# Mutational analysis of a minibinder designed against a DUF538 domain-containing protein

The target was a DUF538 domain-containing protein from Embryophyta.

Target sequence: MAEKQGAIVKKGHEEGLKMATSLLEEFGLPLGLLPLANVIEVGFVRATGYMWIMQEKKVEHDFKMISKLVGYSCDINGYIEKKRIKKLSGVKAKEFMMWPPVSEIKVDEAAPGKIHFKSLAGITKTFPVEAFALGQ

Starting binder sequence: GISEKELKKRIKNFHPYLRMMLIVFAYHVPVYTKEELIEPFKESFKMARKKNISLEEVKKGFDEAFELMIEQGIEMAKDIEELFREVYKEEN

All structures and outcomes described here were computed, and none was measured experimentally.

## Tyrosine 17 to phenylalanine, tyrosine 27 to leucine and proline 40 to phenylalanine

This triple mutant of the binder was predicted to perform far worse than the starting design, the current lead. In binder helix 2, Tyr17 had rested against target Phe96, and Tyr27 against target Ala121 and Ile123. Pro40, in helix 3, had met target Met97 and Met98. The mutant could not be placed reliably. A bulky ring at position 40 may have crowded the methionines, but the mutations were not separated.

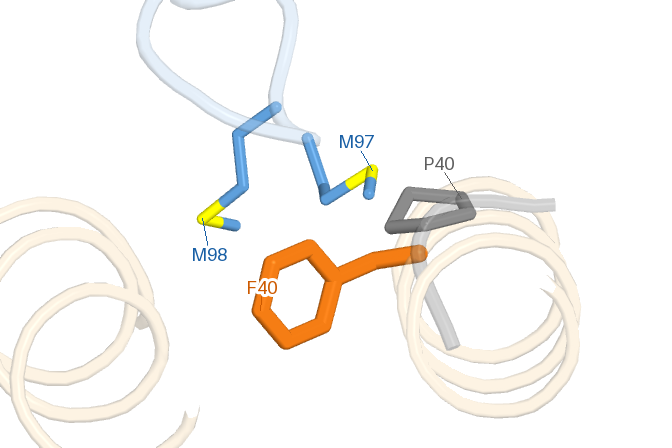
Proline 40 to phenylalanine beside target Met97 and Met98, with the old side chain gray, the new one orange and target residues blue. These views use one predicted model apiece and draw its polar contacts as dashes; only those that persist from model to model count as bonds in the text.

## Arginine 85 to lysine

The model estimated that this mutation greatly diminished binding. Arg85, in binder helix 5, had made no lasting contact with the target, and lysine preserved its charge, yet no dependable complex emerged. The contacts offered no explanation.

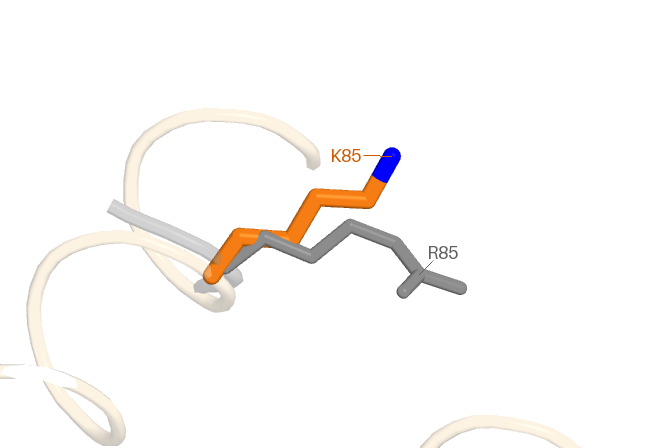
Arginine 85 to lysine, laid onto the earlier design's pose, with no target residue close enough to draw.

## Phenylalanine 25 to asparagine, tyrosine 27 to lysine and methionine 76 to aspartate

Predicted binding deteriorated sharply in this mutant, which had no well-defined position on the target. Binder Phe25 had lain against target Met97 and Met98, and Tyr27 against target Ala121 and Ile123, while Met76 in helix 5 lay outside the interface. Polar replacements plausibly suited these nonpolar partners poorly, although Asp76 might also have disturbed the binder's fold.

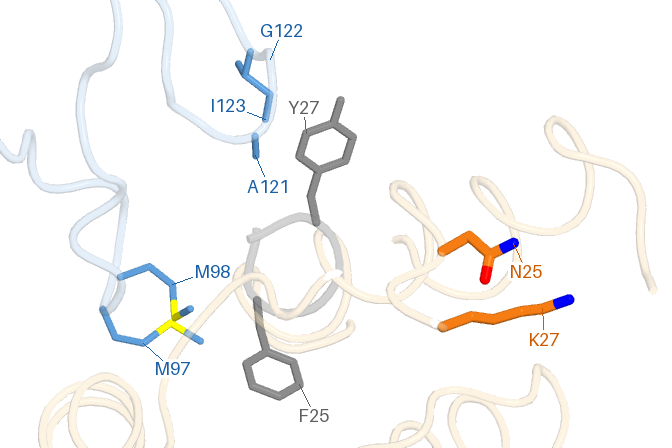
Phenylalanine 25 to asparagine and tyrosine 27 to lysine, laid onto the earlier design's pose, near target Met97, Met98, Ala121 and Ile123.

## Methionine 21 to glutamate

For predicted binding, this mutation was about neutral, and it was not retained. Like methionine, Glu21 in binder helix 2 touched target Phe96 and Met97, perhaps through the hydrocarbon portion of its side chain. Helix 3 gave up some packing at little apparent cost: binder Pro40 lost target Met98, Ser44 lost target Met97, and Met47 lost target Phe96.

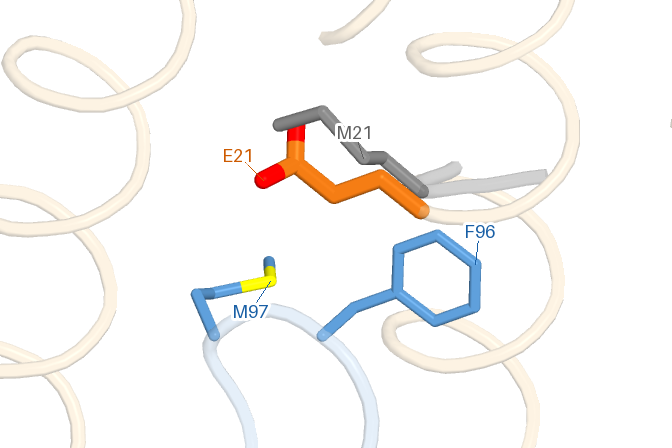
Methionine 21 to glutamate beside target Phe96 and Met97.

## Glutamate 43 to proline

This mutant showed greatly reduced binding in the prediction. Glu43, in binder helix 3, had leaned on target Met97, whereas the proline form yielded no credible arrangement. Proline lacks a backbone amide hydrogen, so it may have distorted the helix as well as removing glutamate's reach.

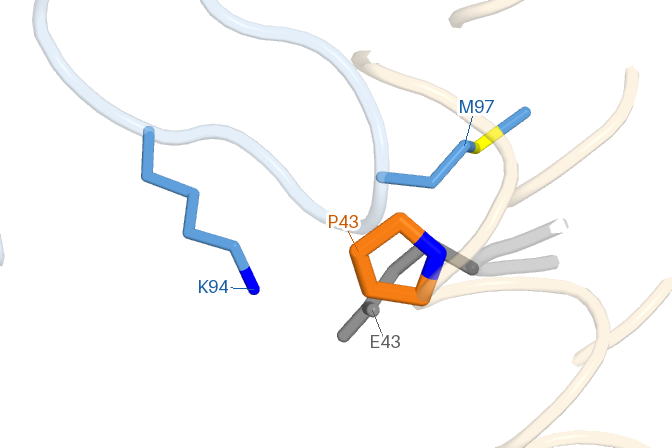
Glutamate 43 to proline, laid onto the earlier design's pose, near target Lys94 and Met97.

## Tyrosine 17 to phenylalanine

Alone, this mutation was predicted to perform on a par with the current lead, and it was set aside. Both binder rings contacted target Phe96, suggesting that the hydroxyl was dispensable. The first mutant's decline therefore probably involved position 27 or 40.

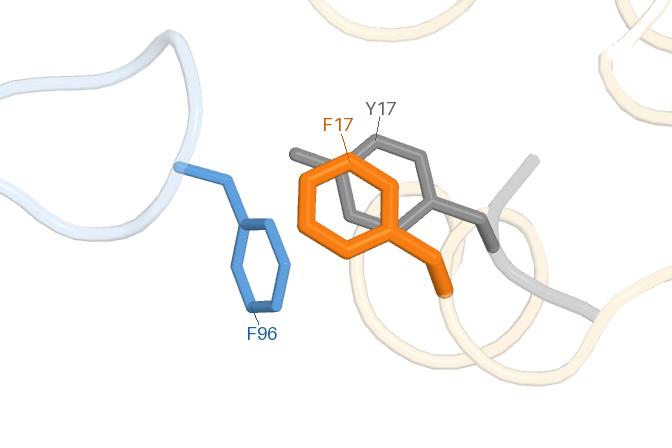
Tyrosine 17 to phenylalanine beside target Phe96.

## Methionine 21 to glutamate, tyrosine 32 to phenylalanine and alanine 65 to valine

The model estimated that this combination boosted binding, and it became the current lead. Tyr32, in a binder loop, had touched target Met98 and hydrogen-bonded to the backbone of target Trp99. Phe32 gave up that bond but spread across target Met98, Trp99, Pro100 and Pro101, a nonpolar stretch suited to an aromatic ring. Glu21 kept its partners, with the same helix 3 losses as before, and position 65 in helix 4 remained outside the interface.

Since Glu21 alone had been neutral, Phe32 was a plausible source of the gain, but it was never isolated from Val65. In this complex, binder Glu43 also formed a salt bridge with target Lys94.

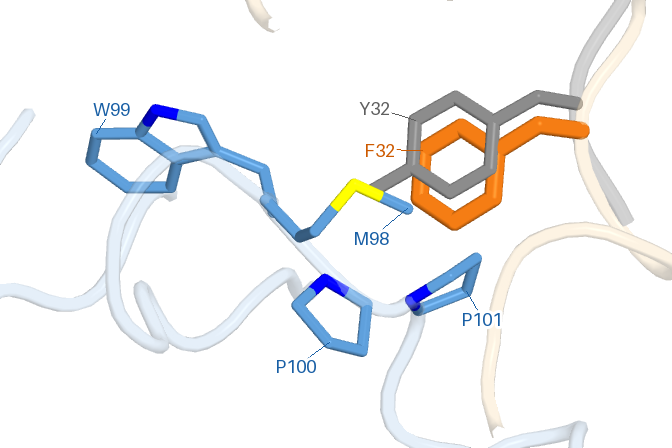
Tyrosine 32 to phenylalanine beside target Met98, Trp99, Pro100 and Pro101.

## Methionine 20 to lysine, glutamate 21 to proline and phenylalanine 32 to isoleucine

Computed binding fell steeply with these mutations, leaving the complex unresolved. Binder Met20 and Glu21 had both met target Phe96, with Glu21 also reaching target Met97. A positive charge and a proline could have upset this part of helix 2, while isoleucine lacked the flat face that Phe32 had offered the target's prolines. Their separate effects were unknown.

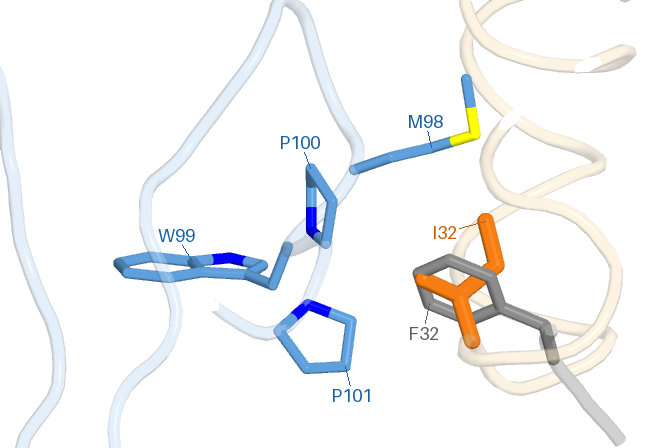
Phenylalanine 32 to isoleucine near target Met98, Trp99, Pro100 and Pro101.

## Glutamate 43 to aspartate

In the prediction, this mutation was highly detrimental to binding, and no reliable complex formed. Binder Glu43 had paired with target Lys94 while lying against target Met97. Aspartate kept the charge but was one methylene shorter and less favorable in a helix. As with proline, lost reach or a less stable helix could have been responsible.

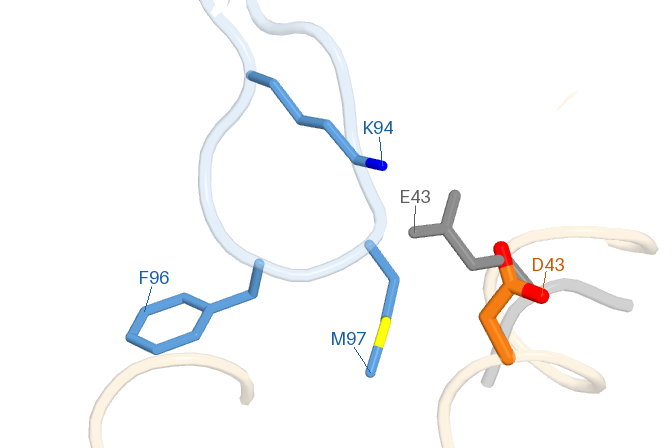
Glutamate 43 to aspartate near target Lys94, Phe96 and Met97.

## Glutamate 21 to glycine, phenylalanine 32 to tyrosine and arginine 85 to lysine

This mutant showed much weaker predicted binding and an uncertain placement. Glycine removed the binder side chain that had met target Phe96 and Met97, and tyrosine restored a hydroxyl beside target Met98 to Pro101. However, Lys85, outside the interface, had already been damaging alone, so little could be inferred about the other mutations.

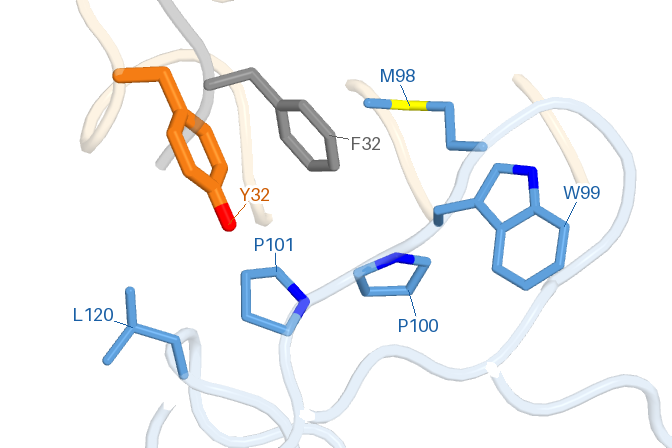
Phenylalanine 32 to tyrosine near target Met98 to Pro101 and Leu120.

## Proline 40 to serine

The serine form was predicted to perform far worse than the current lead and could not be positioned with confidence. Binder Pro40 had pressed its ring against target Met97. Together with the earlier mutant containing phenylalanine here, this suggested that the site favored a compact, nonpolar residue, or that proline helped shape helix 3.

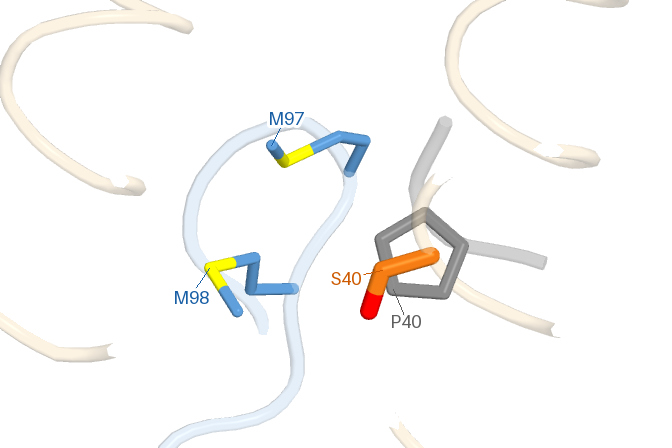
Proline 40 to serine near target Met97 and Met98.

## Serine 44 to histidine

The model estimated that this mutation markedly diminished binding. Ser44, in binder helix 3, had only grazed target Met97, and histidine made fuller contact. However, binder Glu21 and Phe25 both lost that methionine, and Phe32 lost target Pro101. The larger ring apparently gained its contact by displacing others.

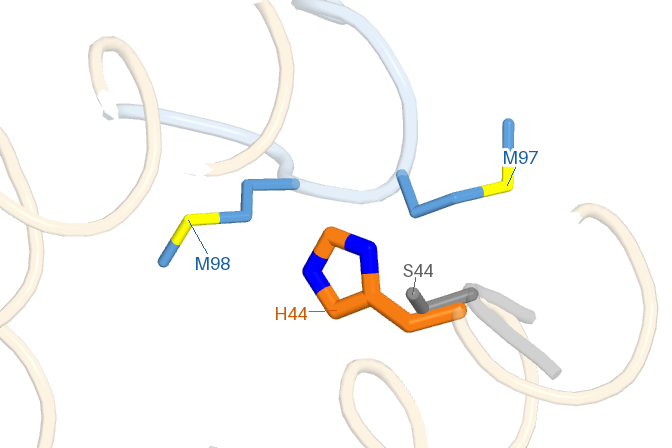
Serine 44 to histidine beside target Met97 and Met98.

## Tyrosine 27 to glutamate, glutamate 43 to methionine and phenylalanine 62 to arginine

Modelled binding deteriorated severely. Binder Glu27 still touched target Ile123, as tyrosine had. Met43 kept target Met97 but could not form the salt bridge with target Lys94. In helix 4, Arg62 lost the contact that Phe62 had made with target Met97, and binder Glu21, Phe25 and Pro40 lost that residue too. A charge in its largely nonpolar surroundings may have opened the site, although no mutation was isolated.

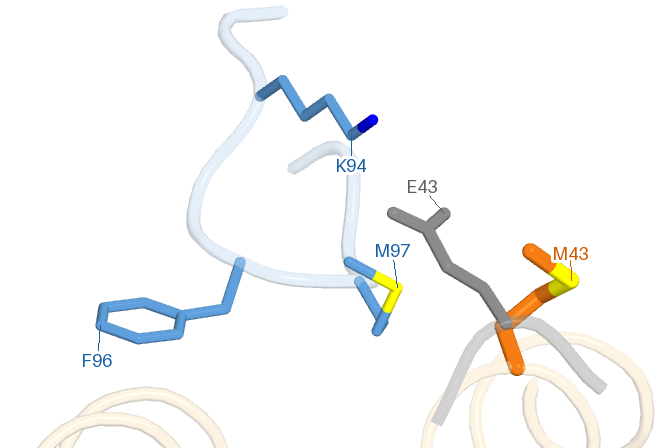
Glutamate 43 to methionine near target Lys94, Phe96 and Met97.

## Phenylalanine 25 to tyrosine

This added hydroxyl was strongly detrimental to predicted binding. Binder Phe25 had contacted target Met97 and Met98, but Tyr25 kept only Met98. Binder Glu21 and Pro40 also parted from target Met97, and the salt bridge between binder Glu43 and target Lys94 disappeared. The site appeared to tolerate polarity poorly, consistent with the earlier mutant containing asparagine here.

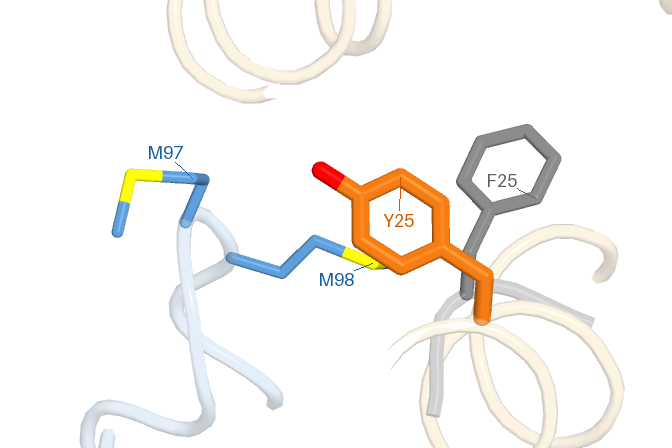
Phenylalanine 25 to tyrosine beside target Met97 and Met98.

## Methionine 20 to leucine, phenylalanine 32 to leucine and glutamate 43 to arginine

This mutant showed sharply reduced computed binding, without a trustworthy bound structure. The leucines replaced binder Met20, which had met target Phe96, and Phe32, which had covered target Met98 to Pro101. Both preserved hydrophobicity but altered shape. Arg43 put a positive charge where glutamate had paired with target Lys94, making repulsion one possible contributor.

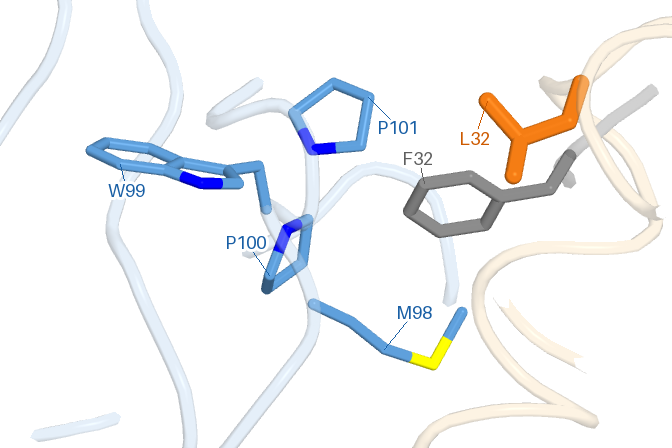
Phenylalanine 32 to leucine near target Met98, Trp99, Pro100 and Pro101.

## Tyrosine 27 to glutamine

The glutamine form was predicted to perform better than the current lead and replaced it. Binder position 27 touched target Ile123, on a strand, both before and after, so that contact did not explain the gain. An aromatic ring was apparently unnecessary, and an uncharged, helix-favoring side chain may have fitted more easily. Leucine, lysine and glutamate had appeared here only alongside other mutations, preventing direct comparison.

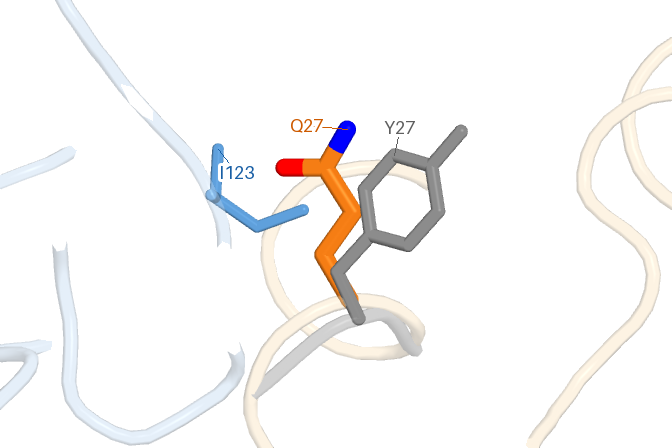
Tyrosine 27 to glutamine beside target Ile123.

## Histidine 28 to threonine, valine 31 to methionine and phenylalanine 62 to leucine

The model estimated that these mutations greatly diminished binding, and it found no convincing complex. In binder helix 2, His28 had spanned target Met98, Pro100 and Ile123, while Val31 had met target Leu120 and Ala121. Binder Phe62 had adjoined target Met97. Smaller residues at 28 and 62 may have left gaps, or the longer Met31 may have crowded its neighbors.

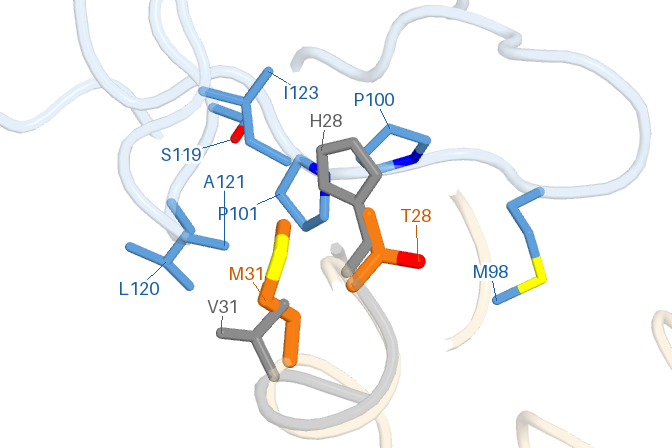
Histidine 28 to threonine and valine 31 to methionine near target Met98, Pro100, Pro101, Leu120, Ala121 and Ile123.

## Glutamate 21 to tyrosine

Predicted binding dropped heavily, and the binder's placement became uncertain. Methionine and glutamate at binder position 21 had both fitted against target Phe96 and Met97. Tyrosine's broad ring may have been too bulky. With the mutants containing glycine and proline here, this was consistent with a preference for a long, flexible side chain.

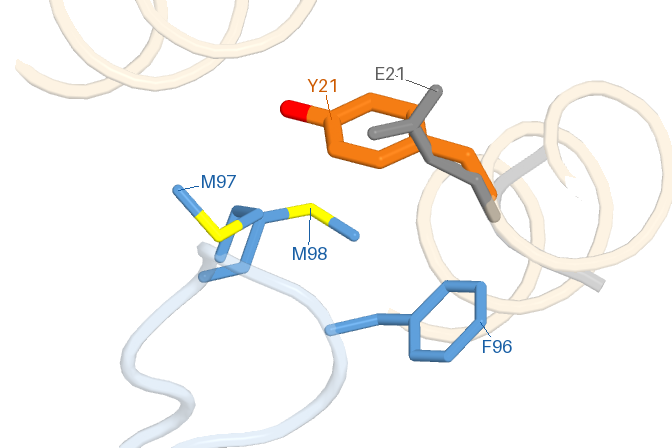
Glutamate 21 to tyrosine near target Phe96, Met97 and Met98.

## Tyrosine 17 to asparagine, methionine 20 to arginine and phenylalanine 32 to tyrosine

For computed binding, this combination was very detrimental. Binder Asn17 lost the contact that tyrosine had made with target Phe96, whereas Arg20 preserved that of methionine. Tyr32 kept target Met98 and regained its hydrogen bond to the backbone of target Trp99, but lost target Pro100 and Pro101. Reduced nonpolar packing may have outweighed the restored bond, although the individual contributions remained unknown.

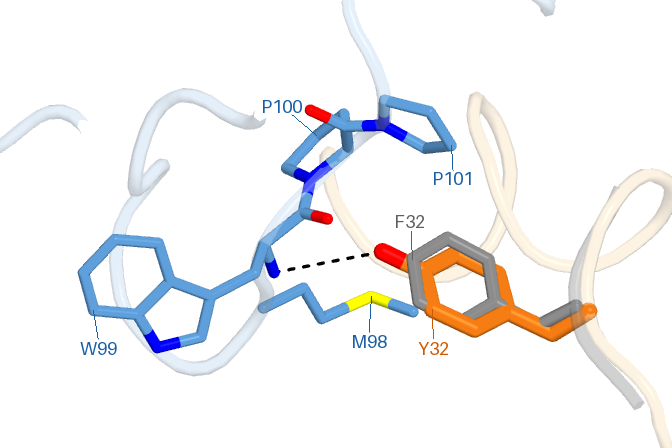
Phenylalanine 32 to tyrosine beside target Met98, Trp99, Pro100 and Pro101.

## The final design and the target's preferences

The best design carried methionine 21 to glutamate, tyrosine 27 to glutamine, tyrosine 32 to phenylalanine and alanine 65 to valine. It was predicted to bind far better than the starting design, with a confidently modelled interface.

Final binder sequence: GISEKELKKRIKNFHPYLRMELIVFAQHVPVFTKEELIEPFKESFKMARKKNISLEEVKKGFDEVFELMIEQGIEMAKDIEELFREVYKEEN

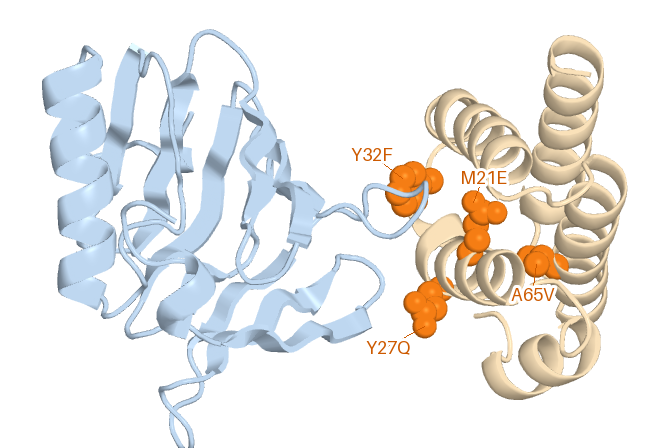
The final complex, with the target pale blue, the binder pale orange and side chains that differ from the start as orange spheres.

The predictions favored a close, largely nonpolar fit around the target loop from Lys94 to Pro101. Target Met97 was central, surrounded by binder Glu21, Phe25, Pro40, Glu43 and Phe62. The preferred residues were a flexible methionine or glutamate at 21, phenylalanine at 25, proline at 40, a small serine at 44, and glutamate at 43, with the length and charge to pair with target Lys94. Target Phe96 accepted either tyrosine or phenylalanine at binder position 17, supported by Met20 and Val24.

Further along, the best design placed binder Phe32 against target Met98, Pro100 and Pro101, His28 between that loop and target Ile123, and Val31 against target Leu120 and Ala121. These choices, like Met20 and Phe62, were varied only in combinations, while Val24 was untested. Glutamine was directly favored over tyrosine at binder position 27.

The predictions argued against crowding target Met97, adding polarity at binder positions 25 or 40, and shortening Glu43 or replacing it with proline. They also favored keeping binder Arg85, where even a conservative mutation outside the interface carried a large predicted cost.